Engineer: How does a small helical binder grip a surface where acidic side chains sit among exposed nonpolar ones? That is the problem posed by this site on a DUF4087 domain-containing protein from Pseudomonadota.

The target sequence is: MTRCNPPTTLRGPVTARVLHALLWLGACQIAAAMPPDTTTRCGWFDNPTPGNASLVDKDGEWTIGMQGGHQAEGDWPTFPKARWVATGAGSAGYGCACLKLSARADTREVTHIFSARAQPLSVCRKDKALTGKEPENPLE

The starting 65-residue minibinder is: QGYTYKFDPEEFAEVLRALQEKLRAAGDTGPLTPADIARARRKFERRPAGWYRRQYERRLRAALQ

Backbone model:
Amino acid sequence: MTRCNPPTTLRGPVTARVLHALLWLGACQIAAAMPPDTTTRCGWFDNPTPGNASLVDKDGEWTIGMQGGHQAEGDWPTFPKARWVATGAGSAGYGCACLKLSARADTREVTHIFSARAQPLSVCRKDKALTGKEPENPLE
Amino acid sequence: QGYTYKFDPEEFAEVLRALQEKLRAAGDTGPLTPADIARARRKFERRPAGWYRRQYERRLRAALQ
Repeated sequence: MTRCNPPTTLRGPVTARVLHALLWLGACQIAAAMPPDTTTRCGWFDNPTPGNASLVDKDGEWTIGMQGGHQAEGDWPTFPKARWVATGAGSAGYGCACLKLSARADTREVTHIFSARAQPLSVCRKDKALTGKEPENPLE
Repeated sequence: QGYTYKFDPEEFAEVLRALQEKLRAAGDTGPLTPADIARARRKFERRPAGWYRRQYERRLRAALQ
């Protein structure tokens, strides 16, 4: 009866195989750690249409979600009315935020938002690194 | 691909109502002209279209690396 075999590389005596199997059973450790690419990025959180969002900071544009595609996990920002500029129907708009996030550097795709903080619009408007990066508002 | 904005006429109708309310609050009580509507439509479409184009071009460039 050979229900559960140890790795085929074990050929020693029974005591050695049992001891090796116990080491294998004890090696399953779960370490929960944030990826090393975690950073805080601050800038314009831009949601042009529902399910589509990005963050525009001093380094460029970071994709948070695409409708029908990738959506970053974790704690997406919420904005009080005074810190949000509506640009269309529903959730369409933008605000100023700082996000603690992980992202793929090659695609600039945000994989996880660990925390989010809405900021006054003036913070992004006065930031010289964000000159010319405020999203367009078709309602203005 | 999923990187293409699709115009939503019901969403645009809500934008036009918001624009008319904003103009009335500023003292302009006339109806929106065809030129006003055409201009608003271009502004309304430019924002999401530009956004989608930027996402697509970034993804394409990364895939060619």

Analyst: Charges need partners, and nonpolar groups need cover. The binder's second helix lies across target strands bearing E61 and M66, while its first helix meets the target loop around L139. All structures and outcomes here are computed predictions, with no affinity measured.

Engineer: What do Y52->H and Q55->P do in the second helix?

Analyst: The modelled interaction gets much weaker, with no reliable pose. Binder Y52 hydrogen-bonds to target N52, Q55 does so to target E61 and T63, and both cover target M66. Proline cannot replace those side-chain bonds and may distort the helix, though histidine could also contribute.

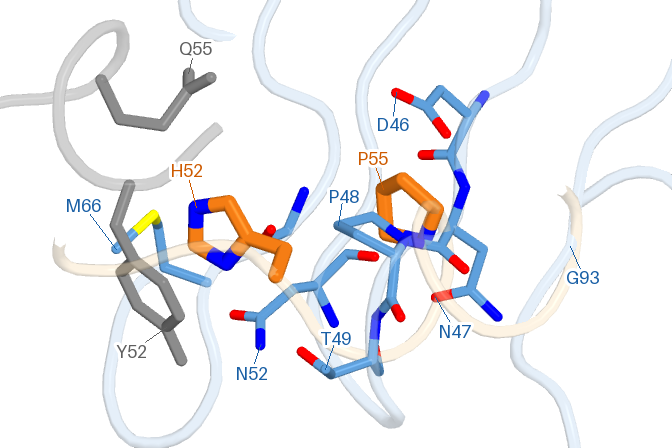
Y52->H and Q55->P overlaid on the earlier pose near target N52 and M66, with old side chains gray, new ones orange and target residues blue. Throughout, dashed lines are the polar contacts of just the one model drawn; only those that persist from model to model count as bonds in the text.

Engineer: And L19->I with W51->Q, one in each helix?

Analyst: This mutant is predicted to bind far more weakly, and its placement is uncertain. Binder L19 touches target L139, while W51 spreads over target P48, N52, A53, S54 and M66. Glutamine can hydrogen-bond, but probably cannot replace that broad ring.

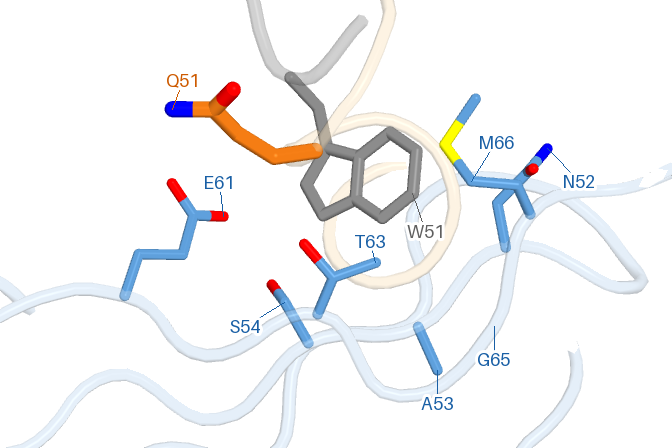
W51->Q overlaid on the earlier pose near target N52, S54 and M66.

Engineer: What about V15->T with F44->Y?

Analyst: The modelled interface deteriorates sharply, leaving no dependable structure. Binder V15 rests against target L139, and F44 grazes target P138. Each edit introduces a hydroxyl near nonpolar surface, but their effects cannot be separated.

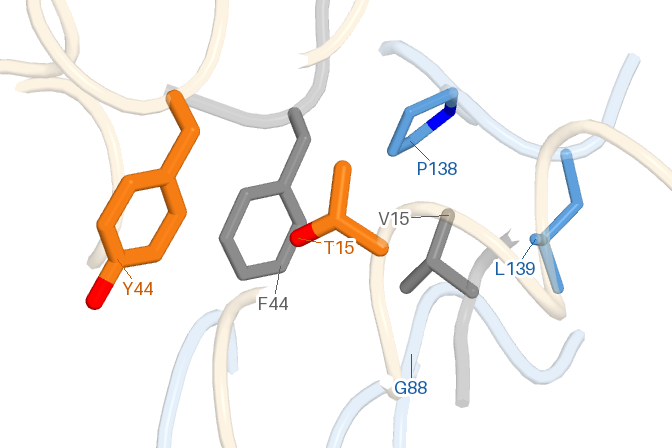
V15->T and F44->Y overlaid on the earlier pose near target P138 and L139.

Engineer: Suppose those positions take V15->D and F44->W.

Analyst: That is predicted to impair binding severely, with no settled pose. Aspartate puts a charge beside target L139, and tryptophan may crowd target P138.

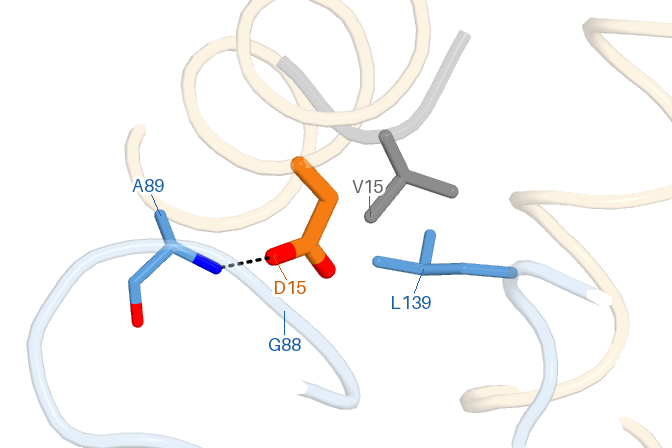
V15->D near target G88, A89 and L139.

Engineer: How does V15->D fare alongside R47->Y?

Analyst: The modelled interaction gets far weaker, and docking is unresolved. Binder R47 forms a salt bridge with target D46 and hydrogen-bonds to target T87 and the G93 backbone. Tyrosine removes that charge pairing, although the aspartate may be costly too.

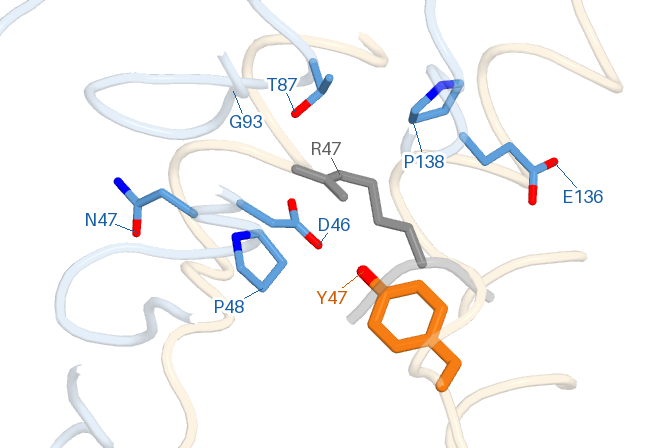
R47->Y overlaid on the earlier pose near target D46, T87 and G93.

Engineer: What happens with R58->Q and R59->E in the second helix?

Analyst: Predicted binding is much weaker, without a trustworthy pose. These binder arginines pair with target E61 and E109, respectively. Neutralizing one and reversing the other probably leaves the helix poorly matched to those acids.

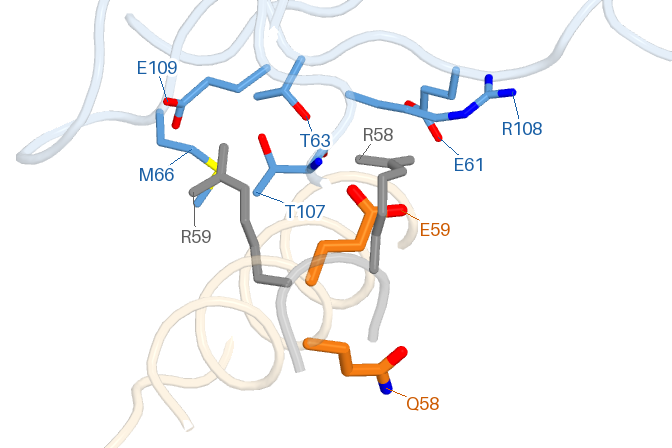
R58->Q and R59->E overlaid on the earlier pose near target E61 and E109.

Engineer: And R47->K with R54->Q?

Analyst: The modelled interface deteriorates greatly, with no clear arrangement. Lysine keeps the charge facing target D46 but lacks arginine's flat, branched hydrogen-bonding group. Glutamine gives up binder R54's salt bridge to target E61. Either could matter.

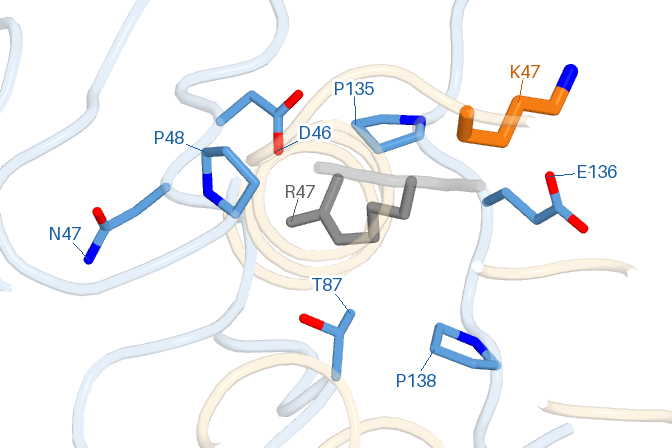
R47->K overlaid on the earlier pose near target D46 and T87.

Engineer: What do V15->T and L19->K do in the first helix?

Analyst: The modelled interaction gets stronger, making this the best design so far, and both edits carry forward. Both old side chains lean on target L139. Now binder T15 meets target G88, while K19 hydrogen-bonds to the L139 backbone as binder K22 loses its bond there. Lysine may suit this spot because it can lie along a nonpolar side chain and still reach a carbonyl, but neither edit is isolated.

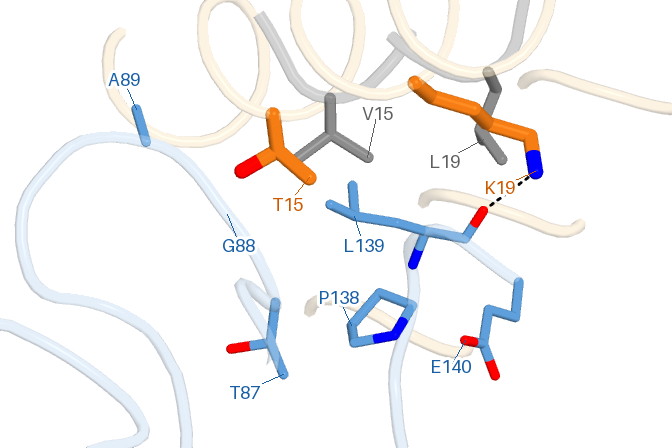
V15->T and L19->K near target G88, L139 and E140.

Engineer: From that design, what about K43->E and R59->L?

Analyst: The mutant is predicted to bind much more weakly and has no convincing pose. Binder K43 lies against target P138 and hydrogen-bonds to the E140 backbone. Glutamate cannot donate that bond and may repel nearby acids, while leucine forfeits the starting design's pairing with target E109.

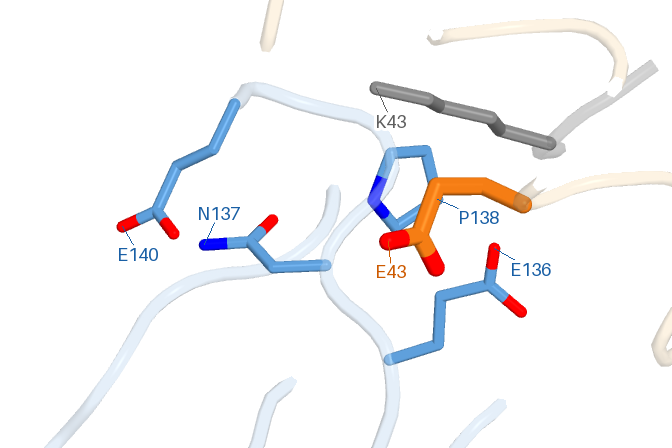
K43->E overlaid on the earlier pose near target E136, P138 and E140.

Engineer: And Y5->F in the opening loop, with K19->L?

Analyst: These are predicted to impair binding heavily, leaving the pose in doubt. Binder Y5 has no persistent contact by now, whereas leucine removes K19's bond to the target L139 backbone. That suggests the lysine matters alongside binder T15, though Y5 could have a structural role.

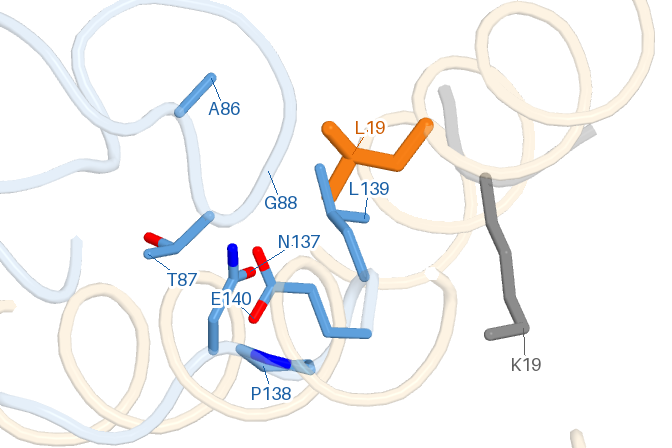
K19->L overlaid on the earlier pose near target L139 and E140.

Engineer: How about E14->W with R46->H?

Analyst: The modelled interaction gets far weaker, and no placement is credible. Binder E14 touches target A89, where tryptophan may be too bulky. Histidine, shorter and mostly neutral, is unlikely to preserve binder R46's salt bridge with target E136.

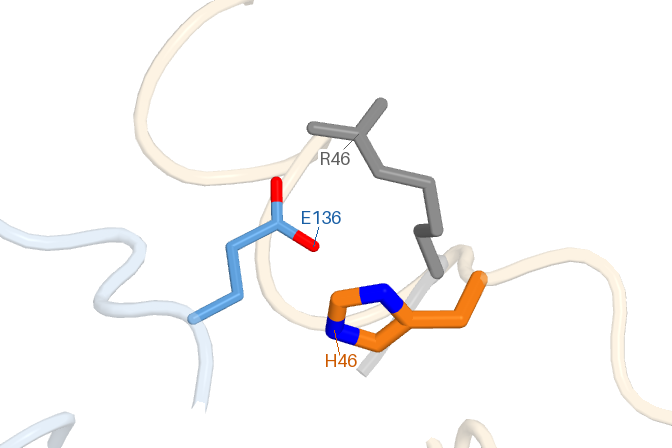
R46->H overlaid on the earlier pose near target E136.

Engineer: What comes of Y3->F and F44->M?

Analyst: The modelled interface deteriorates. Binder F3 touches target M66 as tyrosine does, M44 sits more fully against target P138, and binder K43 gains contact with target E136. These contacts do not explain the decline.

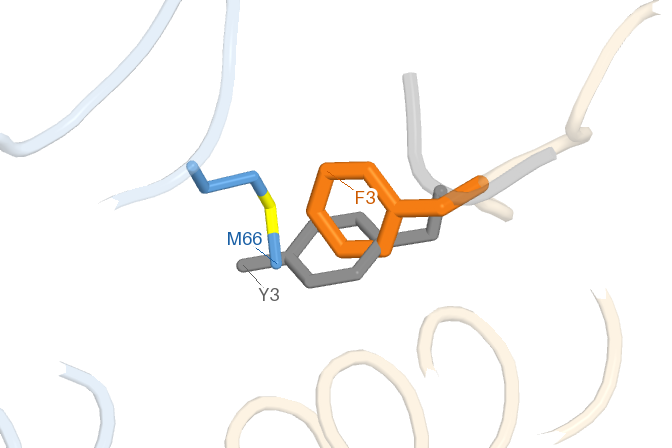
Y3->F beside target M66.

Engineer: And E11->Q with Y52->R?

Analyst: Binding is predicted to be far weaker. Binder Q11 settles against target P50, previously just grazed. R52 keeps the bond to target N52 and reaches the Q67 backbone, but loses tyrosine's packing on N52. Elsewhere, binder R47 lets go of target G93 and P138. The new contacts may come at the expense of overall fit.

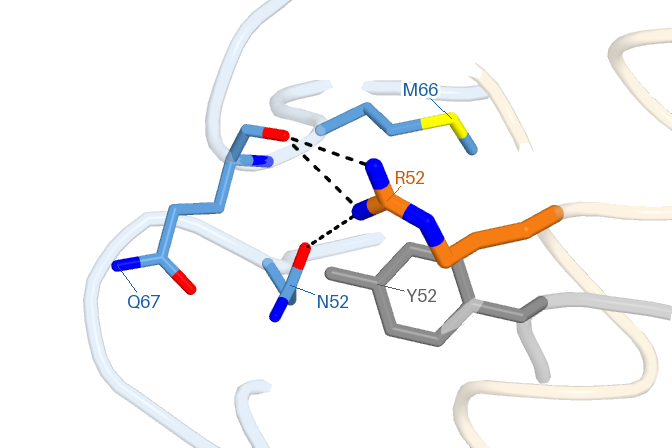
Y52->R near target N52, M66 and Q67.

Engineer: What about Y3->F with P48->H in the binder?

Analyst: The modelled interface improves greatly, so both edits stay in the best design so far. Binder F3 still covers target M66. Where the binder's proline only rests against target T49, H48 hydrogen-bonds to it and packs against target P48. Binder E11 also bonds to T49, although binder R47 and W51 lose their bonds to target G93 and E61, respectively. Histidine's polar ring plausibly suits this loop, but neither edit appears alone.

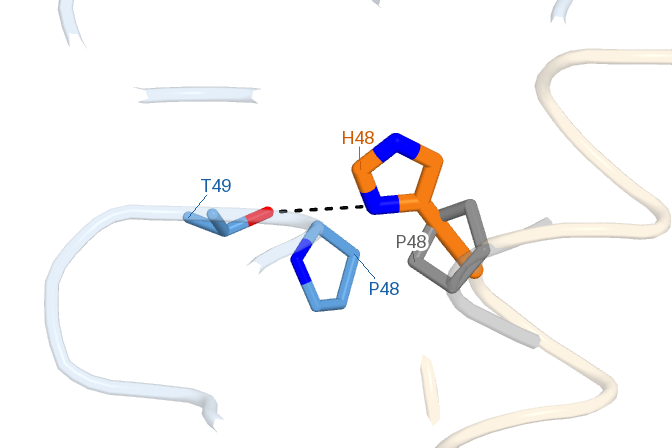
Binder P48->H beside target P48 and T49.

Engineer: Building on that, what do A40->I and K43->P do in the second helix?

Analyst: The mutant is predicted to bind much more weakly. Binder I40, like alanine, only brushes target P138. P43 keeps contact with P138 but loses lysine's reach to target E136 and the E140 backbone. Binder E11 and H48 also lose their bonds to target T49, though binder Y52 gains one. Proline may be disturbing the helix.

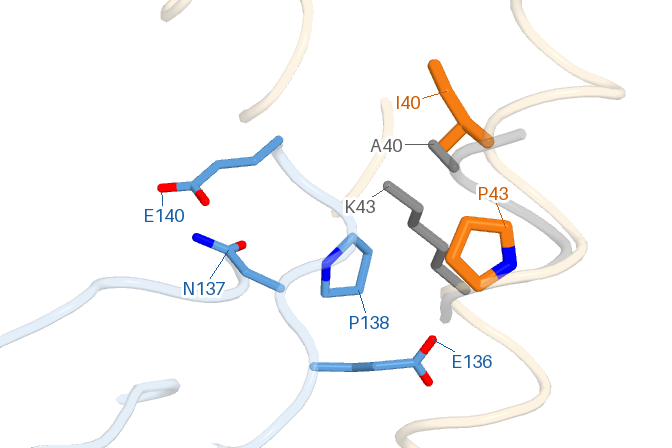
K43->P and A40->I near target E136, P138 and E140.

Engineer: And E14->M with F44->V?

Analyst: The modelled interaction gets weaker. Binder position 14 hardly reaches target A89 either way, and V44 still meets target P138, but binder H48 loses its bond to target T49. The smaller valine may seat the helix differently, though the cause is uncertain.

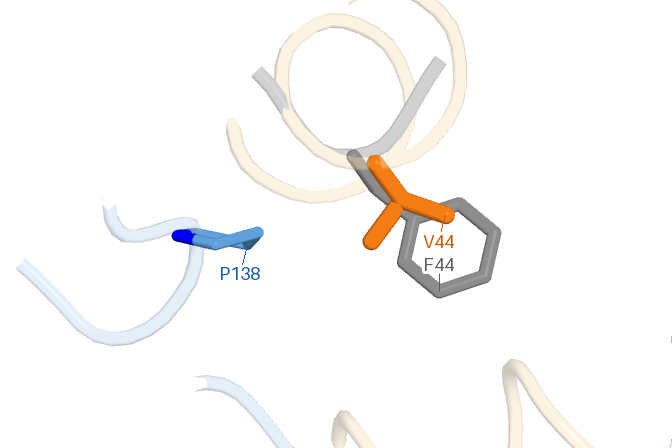
F44->V beside target P138.

Engineer: What happens with F3->M and R47->Y?

Analyst: They are predicted to impair binding. Binder M3 fails to hold the ring's contact with target M66. Y47 lies against target P48, E136 and P138, but lacks arginine's salt bridge to target D46 and hydrogen bond to T87. Packing alone seems a poor substitute, though both edits lose contacts.

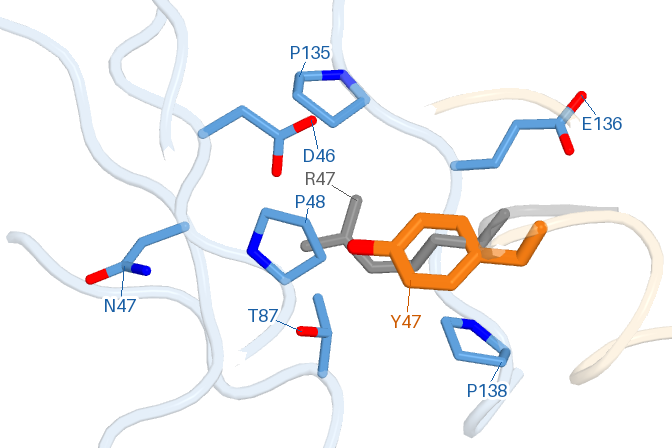
R47->Y near target D46, P48, T87 and P138.

Engineer: Which design comes out best overall?

Analyst: The one carrying Y3->F, V15->T, L19->K and P48->H. It is predicted to bind far more tightly than the start, with a confidently modelled interface.

Its sequence is: QGFTYKFDPEEFAETLRAKQEKLRAAGDTGPLTPADIARARRKFERRHAGWYRRQYERRLRAALQ

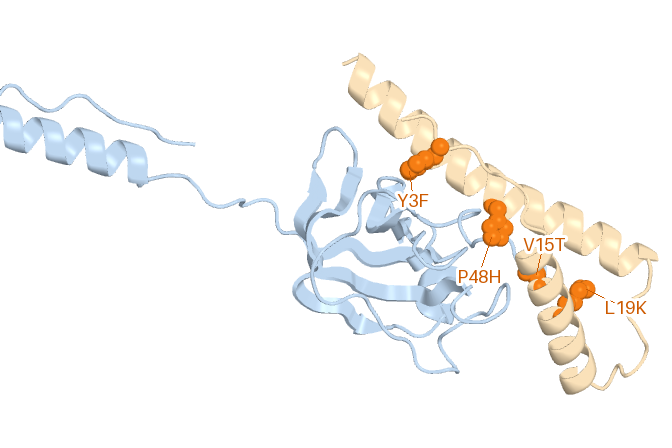
The final complex, with the target pale blue, the binder pale orange and side chains that differ from the start as orange spheres.

Engineer: So what does this target want from a binder?

Analyst: The predictions favor positive side chains facing its acids: binder R47 at target D46, R46 at target E136, and R54 and R58 at target E61. They also favor binder K19 and K43 reaching the backbone of target L139 and E140, with binder K22 pairing with the E140 side chain.

For nonpolar cover, they favor binder W51 and F3 over target M66, and binder F44 against target P138. For hydrogen bonds, they favor binder H48 and E11 at target T49, Y52 at target N52, and Q55 at target E61 and T63.

They disfavor prolines at binder positions 43 and 55, aspartate at 15, and removing or reversing the second helix's positive charges. Because the edits come in pairs, these preferences for individual positions remain inferences.